Designing a minibinder against a putative auto-transporter adhesin head GIN domain-containing protein

Target, a bacterial protein (possibly just one domain of it): MELVSDTTNKIEIVCGEKLFEDIEIAIKDGILSLDHHLTAKWSRNYSKIILRLHSKPFERINIRKPAKVFNSDVYKGNSFSLIDWGKFSEVDLTLNVEYCLIAMSSDNFGQFKIKGKAVSANLWGWGSANVRADSLITENCEVLHRGMGDVYVKAQNHLKVDMQFTGNIFYSGNPSEITIVQRLGTGNIYKLN

Starting binder: MTKEEILREYEERLADIQNEFLEALEEAVDSGFSPSELNELKDIFSKAYDELFDEMVEFARRN

A model of the two together, with the target as the first chain:
Amino acid sequence: MELVSDTTNKIEIVCGEKLFEDIEIAIKDGILSLDHHLTAKWSRNYSKIILRLHSKPFERINIRKPAKVFNSDVYKGNSFSLIDWGKFSEVDLTLNVEYCLIAMSSDNFGQFKIKGKAVSANLWGWGSANVRADSLITENCEVLHRGMGDVYVKAQNHLKVDMQFTGNIFYSGNPSEITIVQRLGTGNIYKLN
Amino acid sequence: MTKEEILREYEERLADIQNEFLEALEEAVDSGFSPSELNELKDIFSKAYDELFDEMVEFARRN
Repeated sequence: MELVSDTTNKIEIVCGEKLFEDIEIAIKDGILSLDHHLTAKWSRNYSKIILRLHSKPFERINIRKPAKVFNSDVYKGNSFSLIDWGKFSEVDLTLNVEYCLIAMSSDNFGQFKIKGKAVSANLWGWGSANVRADSLITENCEVLHRGMGDVYVKAQNHLKVDMQFTGNIFYSGNPSEITIVQRLGTGNIYKLN
Repeated sequence: MTKEEILREYEERLADIQNEFLEALEEAVDSGFSPSELNELKDIFSKAYDELFDEMVEFARRN
């Protein structure tokens, strides 16, 4: 799914006609939800479905099924949230916000790339997802890490870490304060050079 | 129940807590909760998760 910030307020769908009926899009009170009934019955699904949403940027995105979600323009706003239940989603977003929240399900193996800047960022996750937020310049960053995947962040002021399990956290920037709420399990915190 | 069955039950209970958290988080975001309120919610569920996790680890070490 490609997010396009403009004023046309339309949805473009690029796929085969037969695939169109299997896609569900819900918009409620500024919340975008993407779902589809694409099942193992067409296990040779090599086609990508492109949804271009021409609207004011959504500040809340809920991913219900595996999807590729990216924006063409920097999302600018006060807050942004993304909650992924999609297990195998690919997320590539560029943000310029005061606050962002990225959260994902316990059985998530997705790939998350978050770029741009945020005053505060919360990255809360379980599972085996890989989170690449080292190109997201944050002042304050909180990582709740309860999984096996690697989490990369950049914090300029405060890094707060709460971790339990096997996944590692890699940080860059020169935060003046690092708070380790807890570190249970075998995962470690590494400074990137 | 066997040790392995008991540990699997712990793992299922841990997953249930996390799914309940994500459902509550989604509802809280939809209701316009502030970042501070979202962190309070996260702390409540994280504490419950961590307490159960510690119980599972202690069981595994004793058995």

All structures and mutation effects below come from computation, and none has been measured in an experiment.

1. With V29→L in the binder's first helix, predicted affinity is higher. Valine touches target R60 and makes a backbone hydrogen bond to it. Leucine loses that bond but also reaches target S81 and L101, so the longer hydrophobic side chain probably covers this patch better. This variant becomes the parent sequence.

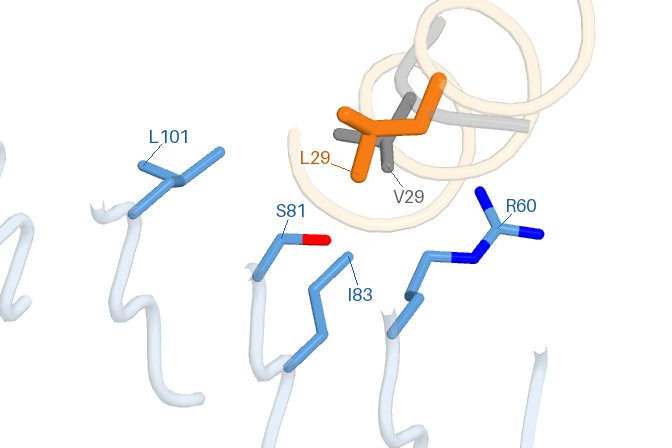
V29→L beside target R60, S81, I83 and L101, with the old side chain gray, the new one orange and target residues blue. The close-ups each come from a single predicted structure, whose polar contacts are dashed; the discussion ignores those that don't recur across predictions.

2. Combining N39→P, K42→N, F45→M and Y49→D in the second helix is predicted to be strongly deleterious. No reliable complex emerges, so the new contacts are unknown. The mutations remove K42's salt bridge to target E142 and Y49's ring against target W126 and R146, and proline tends to disrupt helices. Any of these could contribute. The parent stays.

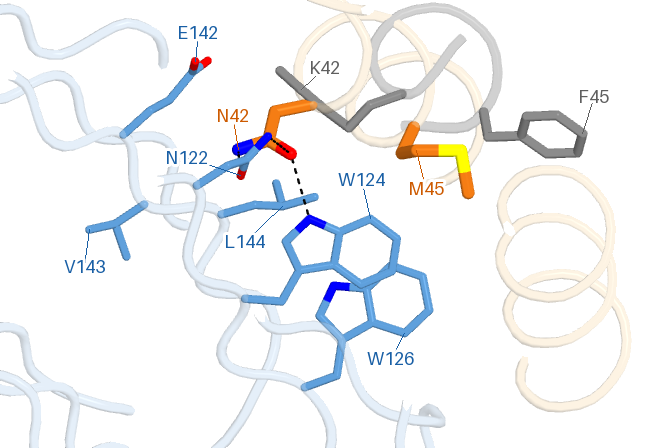
K42→N and F45→M near target N122, W124, W126, E142 and L144.

3. D30→E is predicted to be neutral. Aspartate forms a salt bridge with target R60, whereas glutamate rests against target I31. That salt bridge therefore seems dispensable, but the swap brings no advantage and D30 is kept.

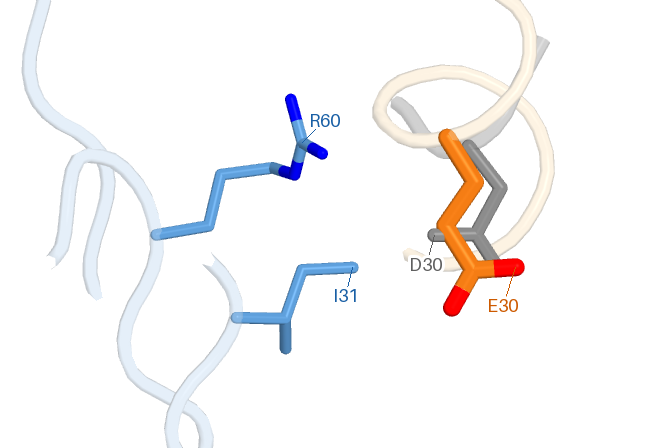
D30→E with target I31 and R60.

4. Q18→W together with E23→R is expected to help. Glutamine hydrogen-bonds to target S106 and touches S105 and W126. Tryptophan keeps touching those residues, extends to target W124, G125, L144 and R146, and hydrogen-bonds to the M104 backbone. Binder N19 also picks up hydrogen bonds to target S106. Position 23 meets target W85 either way, which points to the large indole ring as the likelier cause, though neither mutation is tested alone. Both enter the parent sequence.

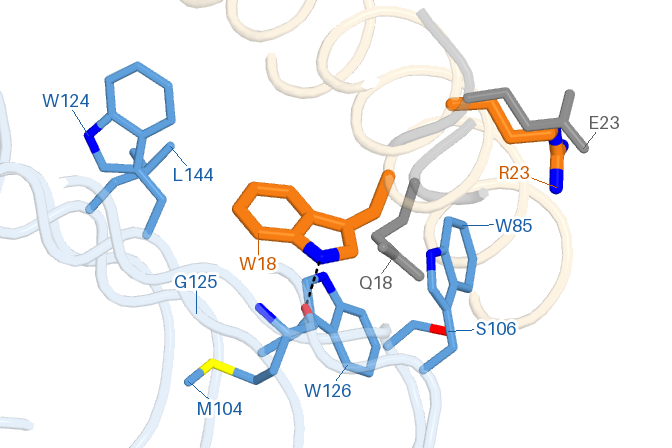
Q18→W and E23→R among target W85, M104, S106, W124, W126 and L144.

5. Predicted affinity is lower for W18→Q, N19→D, N39→D and F53→H. Glutamine gives up much of the tryptophan's reach, D19 lacks the hydrogen bonds to target S106, and D39 puts a negative charge near target E142. H53 hydrogen-bonds to target Q164 but loses phenylalanine's contact with L184. Reduced packing and charge repulsion are both plausible costs, and none of the mutations is retained.

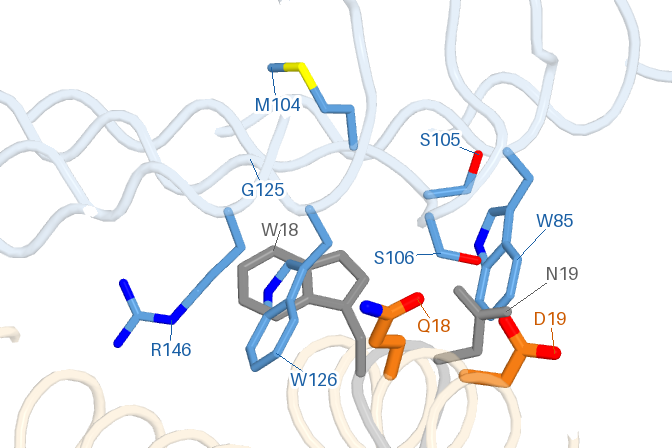
W18→Q and N19→D near target W85, M104, S106, W126 and R146.

6. M56→K with V57→A leaves predicted affinity essentially unchanged. Neither position engages the target consistently before or after, which likely explains the indifference. The parent is unchanged.

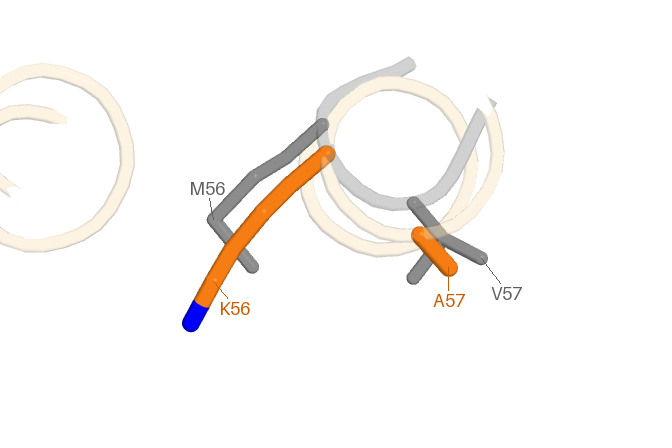
M56→K and V57→A, with no target residue near enough to show.

7. K42→L is expected to hurt. Both side chains lie against target W124 and L144, but only lysine pairs with target E142. Losing that salt bridge apparently outweighs any relief from removing a positive charge near target K160. Lysine stays.

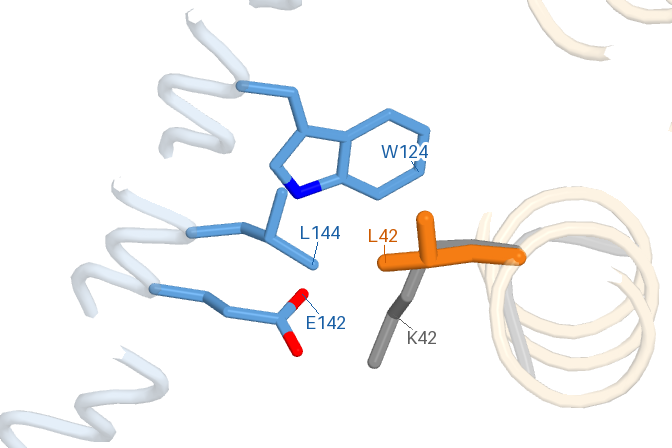
K42→L with target W124, E142 and L144.

8. For K42→N plus S46→Y, predicted affinity is much lower. Asparagine still touches target W124 but loses both L144 and the E142 salt bridge. Serine only grazes target L144 and R146, while tyrosine sits against R146 and D162, and binder W18 loses its R146 contact. The result fits a need for lysine at 42, although the tyrosine may add a cost of its own. Both mutations are dropped.

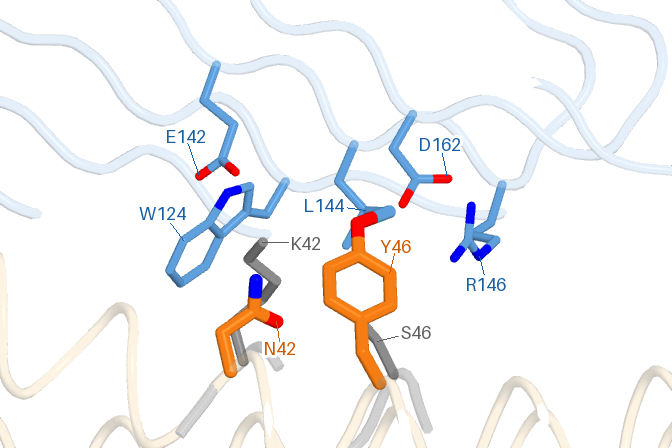
K42→N and S46→Y near target W124, E142, L144, R146 and D162.

9. The pair R8→Q and A15→D is predicted to be deleterious. Position 8 has no consistent target contact in either form. A15 lightly brushes target S106 and W126, whereas aspartate contacts S106 and brings its negative charge close to target D107. Repulsion there is a reasonable guess at the cause. The parent carries on.

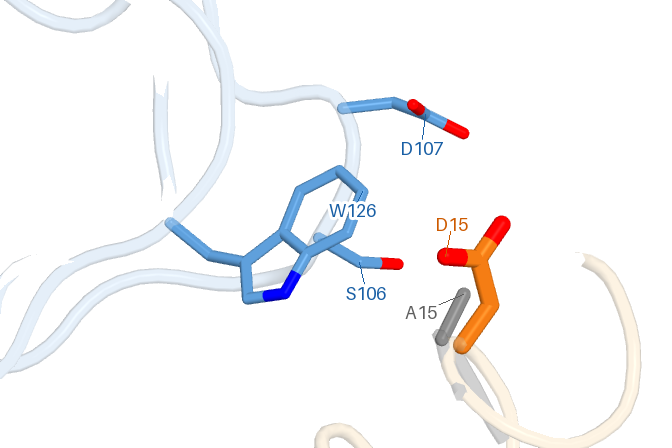
A15→D beside target S106, D107 and W126.

10. W18→L with Y49→Q gives lower predicted affinity. Leucine retains only the contacts with target S105, S106 and W126, and binder N19's hydrogen bonds to S106 vanish too. Glutamine hydrogen-bonds to target W126 and R146 but lacks tyrosine's packing against W126, R146 and Q164. The smaller side chains seem unable to replace the aromatic rings, so both rings stay.

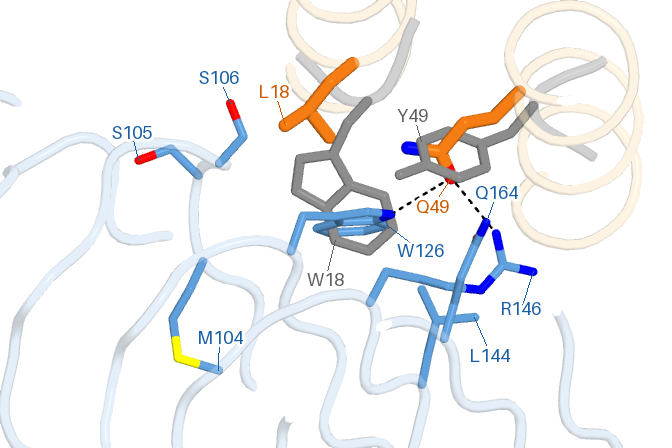
W18→L and Y49→Q around target M104, S106, W126, R146 and Q164.

11. The set L22→V, F45→Y, F53→S and R62→N is predicted to be beneficial. Valine keeps leucine's contacts with target W85 and M104 but loses S105. S53 trades phenylalanine's packing against target Q164 and L184 for a hydrogen bond to Q164. Binder positions 45 and 62 make no lasting target contact before or after. The contacts do not clearly explain the gain, and no single mutation can be credited. All four join the parent sequence.

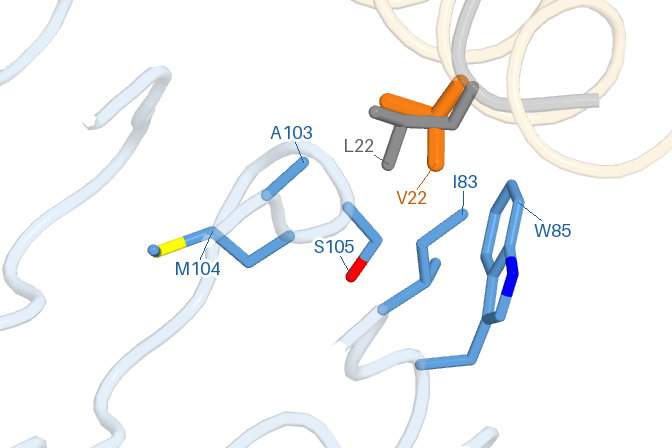
L22→V near target I83, W85, A103, M104 and S105.

12. L25→E and K42→F are expected to hurt badly. The variant cannot be placed on the target with confidence. In the parent, L25 and K42 both lean on target W124. Putting a charge on that hydrophobic surface while removing the salt bridge to target E142 could account for the drop. Neither mutation is kept.

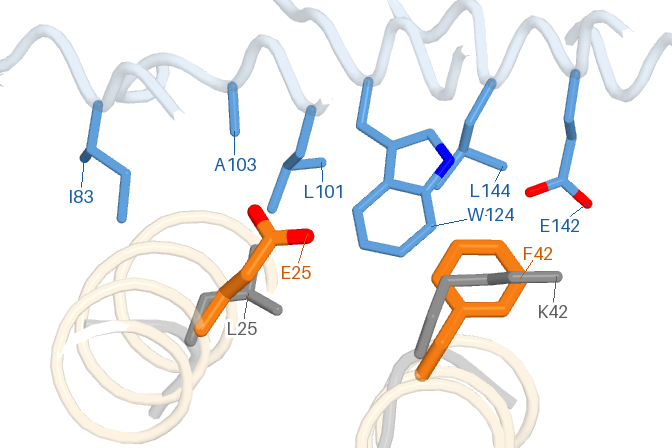
L25→E and K42→F, overlaid on the parent's pose, near target I83, L101, W124, E142 and L144.

13. With Y49→R, predicted affinity is lower. Arginine gains a salt bridge to target D162 and still touches Q164, but loses tyrosine's hydrogen bond to W126 and contact with R146. Binder D50 also loses its bonds to target R146 and Q164, although binder E11 now pairs with R146. The new ion pairs apparently do not make up for the disturbed network, and tyrosine remains.

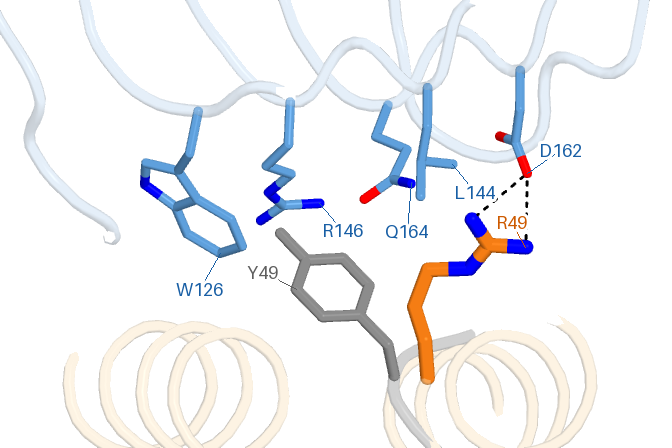
Y49→R among target W126, L144, R146, D162 and Q164.

14. Together, L29→Q, D30→Y, S46→G and V57→I are predicted to be deleterious. Q29 replaces some of leucine's packing with hydrogen bonds to target R60, I61 and S81. Y30 exchanges the salt bridge with target R60 for contact with I31 and a hydrogen bond to S33. G46 loses a faint contact with target L144, and I57 reaches target L184. Lost hydrophobic packing, a helix loosened by glycine, or the disappearance of binder D50's salt bridge could each be responsible. The parent stands.

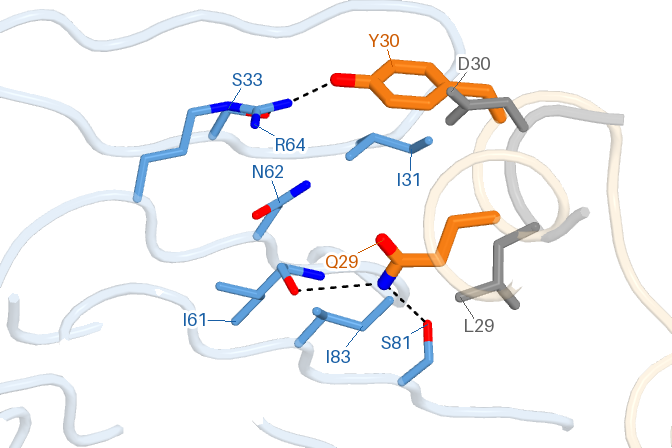
L29→Q and D30→Y near target I31, S33, I61, S81 and I83.

15. Predicted affinity is far lower with F21→I, V22→S, R23→M and D50→N. No dependable binding arrangement is found. In the parent, F21 touches target W124, V22 and R23 touch target W85, and D50 forms a salt bridge with target R146. Hydrophobic surface and a charge are removed at once, so their effects cannot be separated. The variant is discarded.

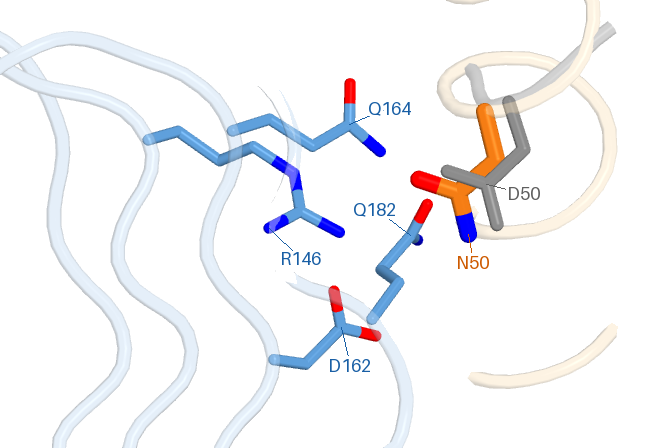
D50→N, superimposed on the parent's pose, with target R146, D162, Q164 and Q182.

16. D50→A is predicted to be highly deleterious. Aspartate pairs with target R146 and hydrogen-bonds to Q164 and Q182, while alanine merely skims Q182 and L184. Binder Y49 and S53 lose their hydrogen bonds to the target as well. The carboxylate appears to anchor this polar cluster, and it may be part of what the previous variant lacks. D50 stays.

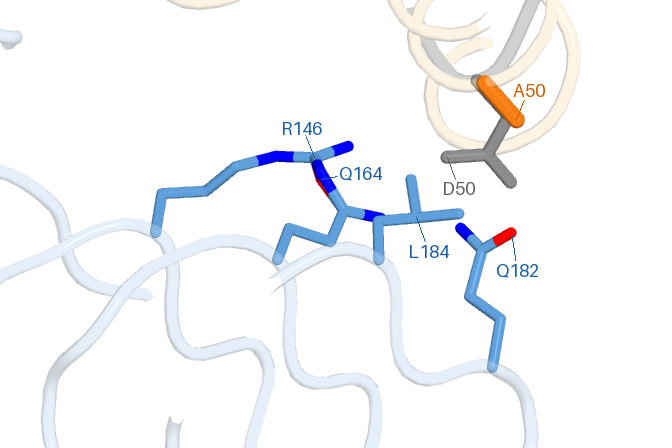
D50→A beside target R146, Q164, Q182 and L184.

17. W18→N, N19→D, V22→L and R23→E are collectively expected to hurt. Asparagine hydrogen-bonds to the target S106 backbone but no longer reaches W124, L144 or R146, and D19 again lacks the bonds to S106. L22 swaps target M104 for I83 and S105, and both positions 22 and 23 keep touching target W85. The decline is consistent with the other variants that remove W18, though each changes something else too. The parent is retained.

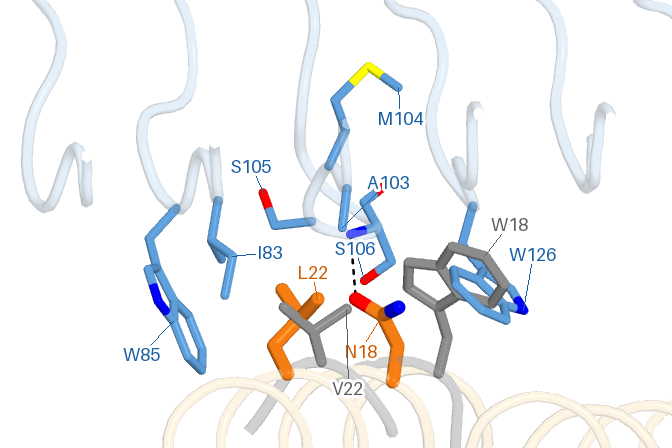
W18→N and V22→L among target I83, W85, M104, S105, S106 and W126.

The best design is variant 11, which carries Q18→W, L22→V, E23→R, V29→L, F45→Y, F53→S and R62→N. Its interface is modelled with confidence, and its predicted affinity is much higher than that of the starting binder.

Final binder: MTKEEILREYEERLADIWNEFVRALEEALDSGFSPSELNELKDIYSKAYDELSDEMVEFARNN

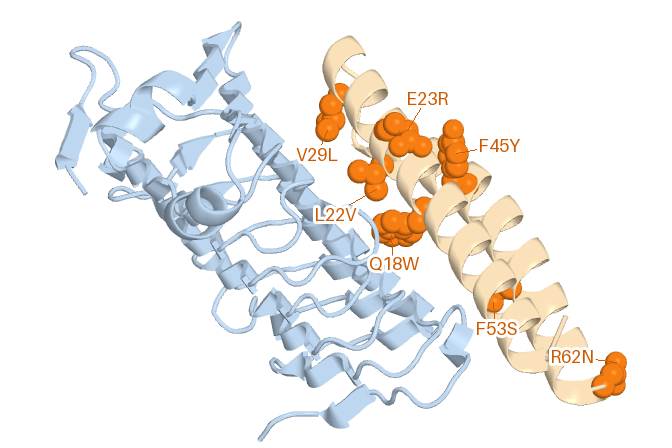
The final complex, with the target pale blue, the binder pale orange and side chains that differ from the start shown as orange spheres.

On the binder's first helix, the predictions favor a large aromatic residue at 18, with tryptophan spanning target M104 to S106 and W124 to W126, and N19 hydrogen-bonding alongside it. They also favor leucine over valine at 29, against target R60, S81 and I83. Hydrophobic F21, V22 and L25 cover target W124 and W85, though none is tested alone.

On the second helix, the predictions favor lysine at 42 to pair with target E142, tyrosine at 49 beside target W126 and R146, and aspartate at 50 to link target R146, Q164 and Q182. Single mutations support all three, with a particularly large predicted loss at 50. Binder positions 30, 56 and 57 look more forgiving.

The changes to avoid, by these predictions, are shrinking W18, replacing Y49 and neutralizing K42 or D50. Variants with several mutations also argue, less firmly, against acidic residues near target D107 or E142, a charge at binder position 25, and proline or glycine within the second helix.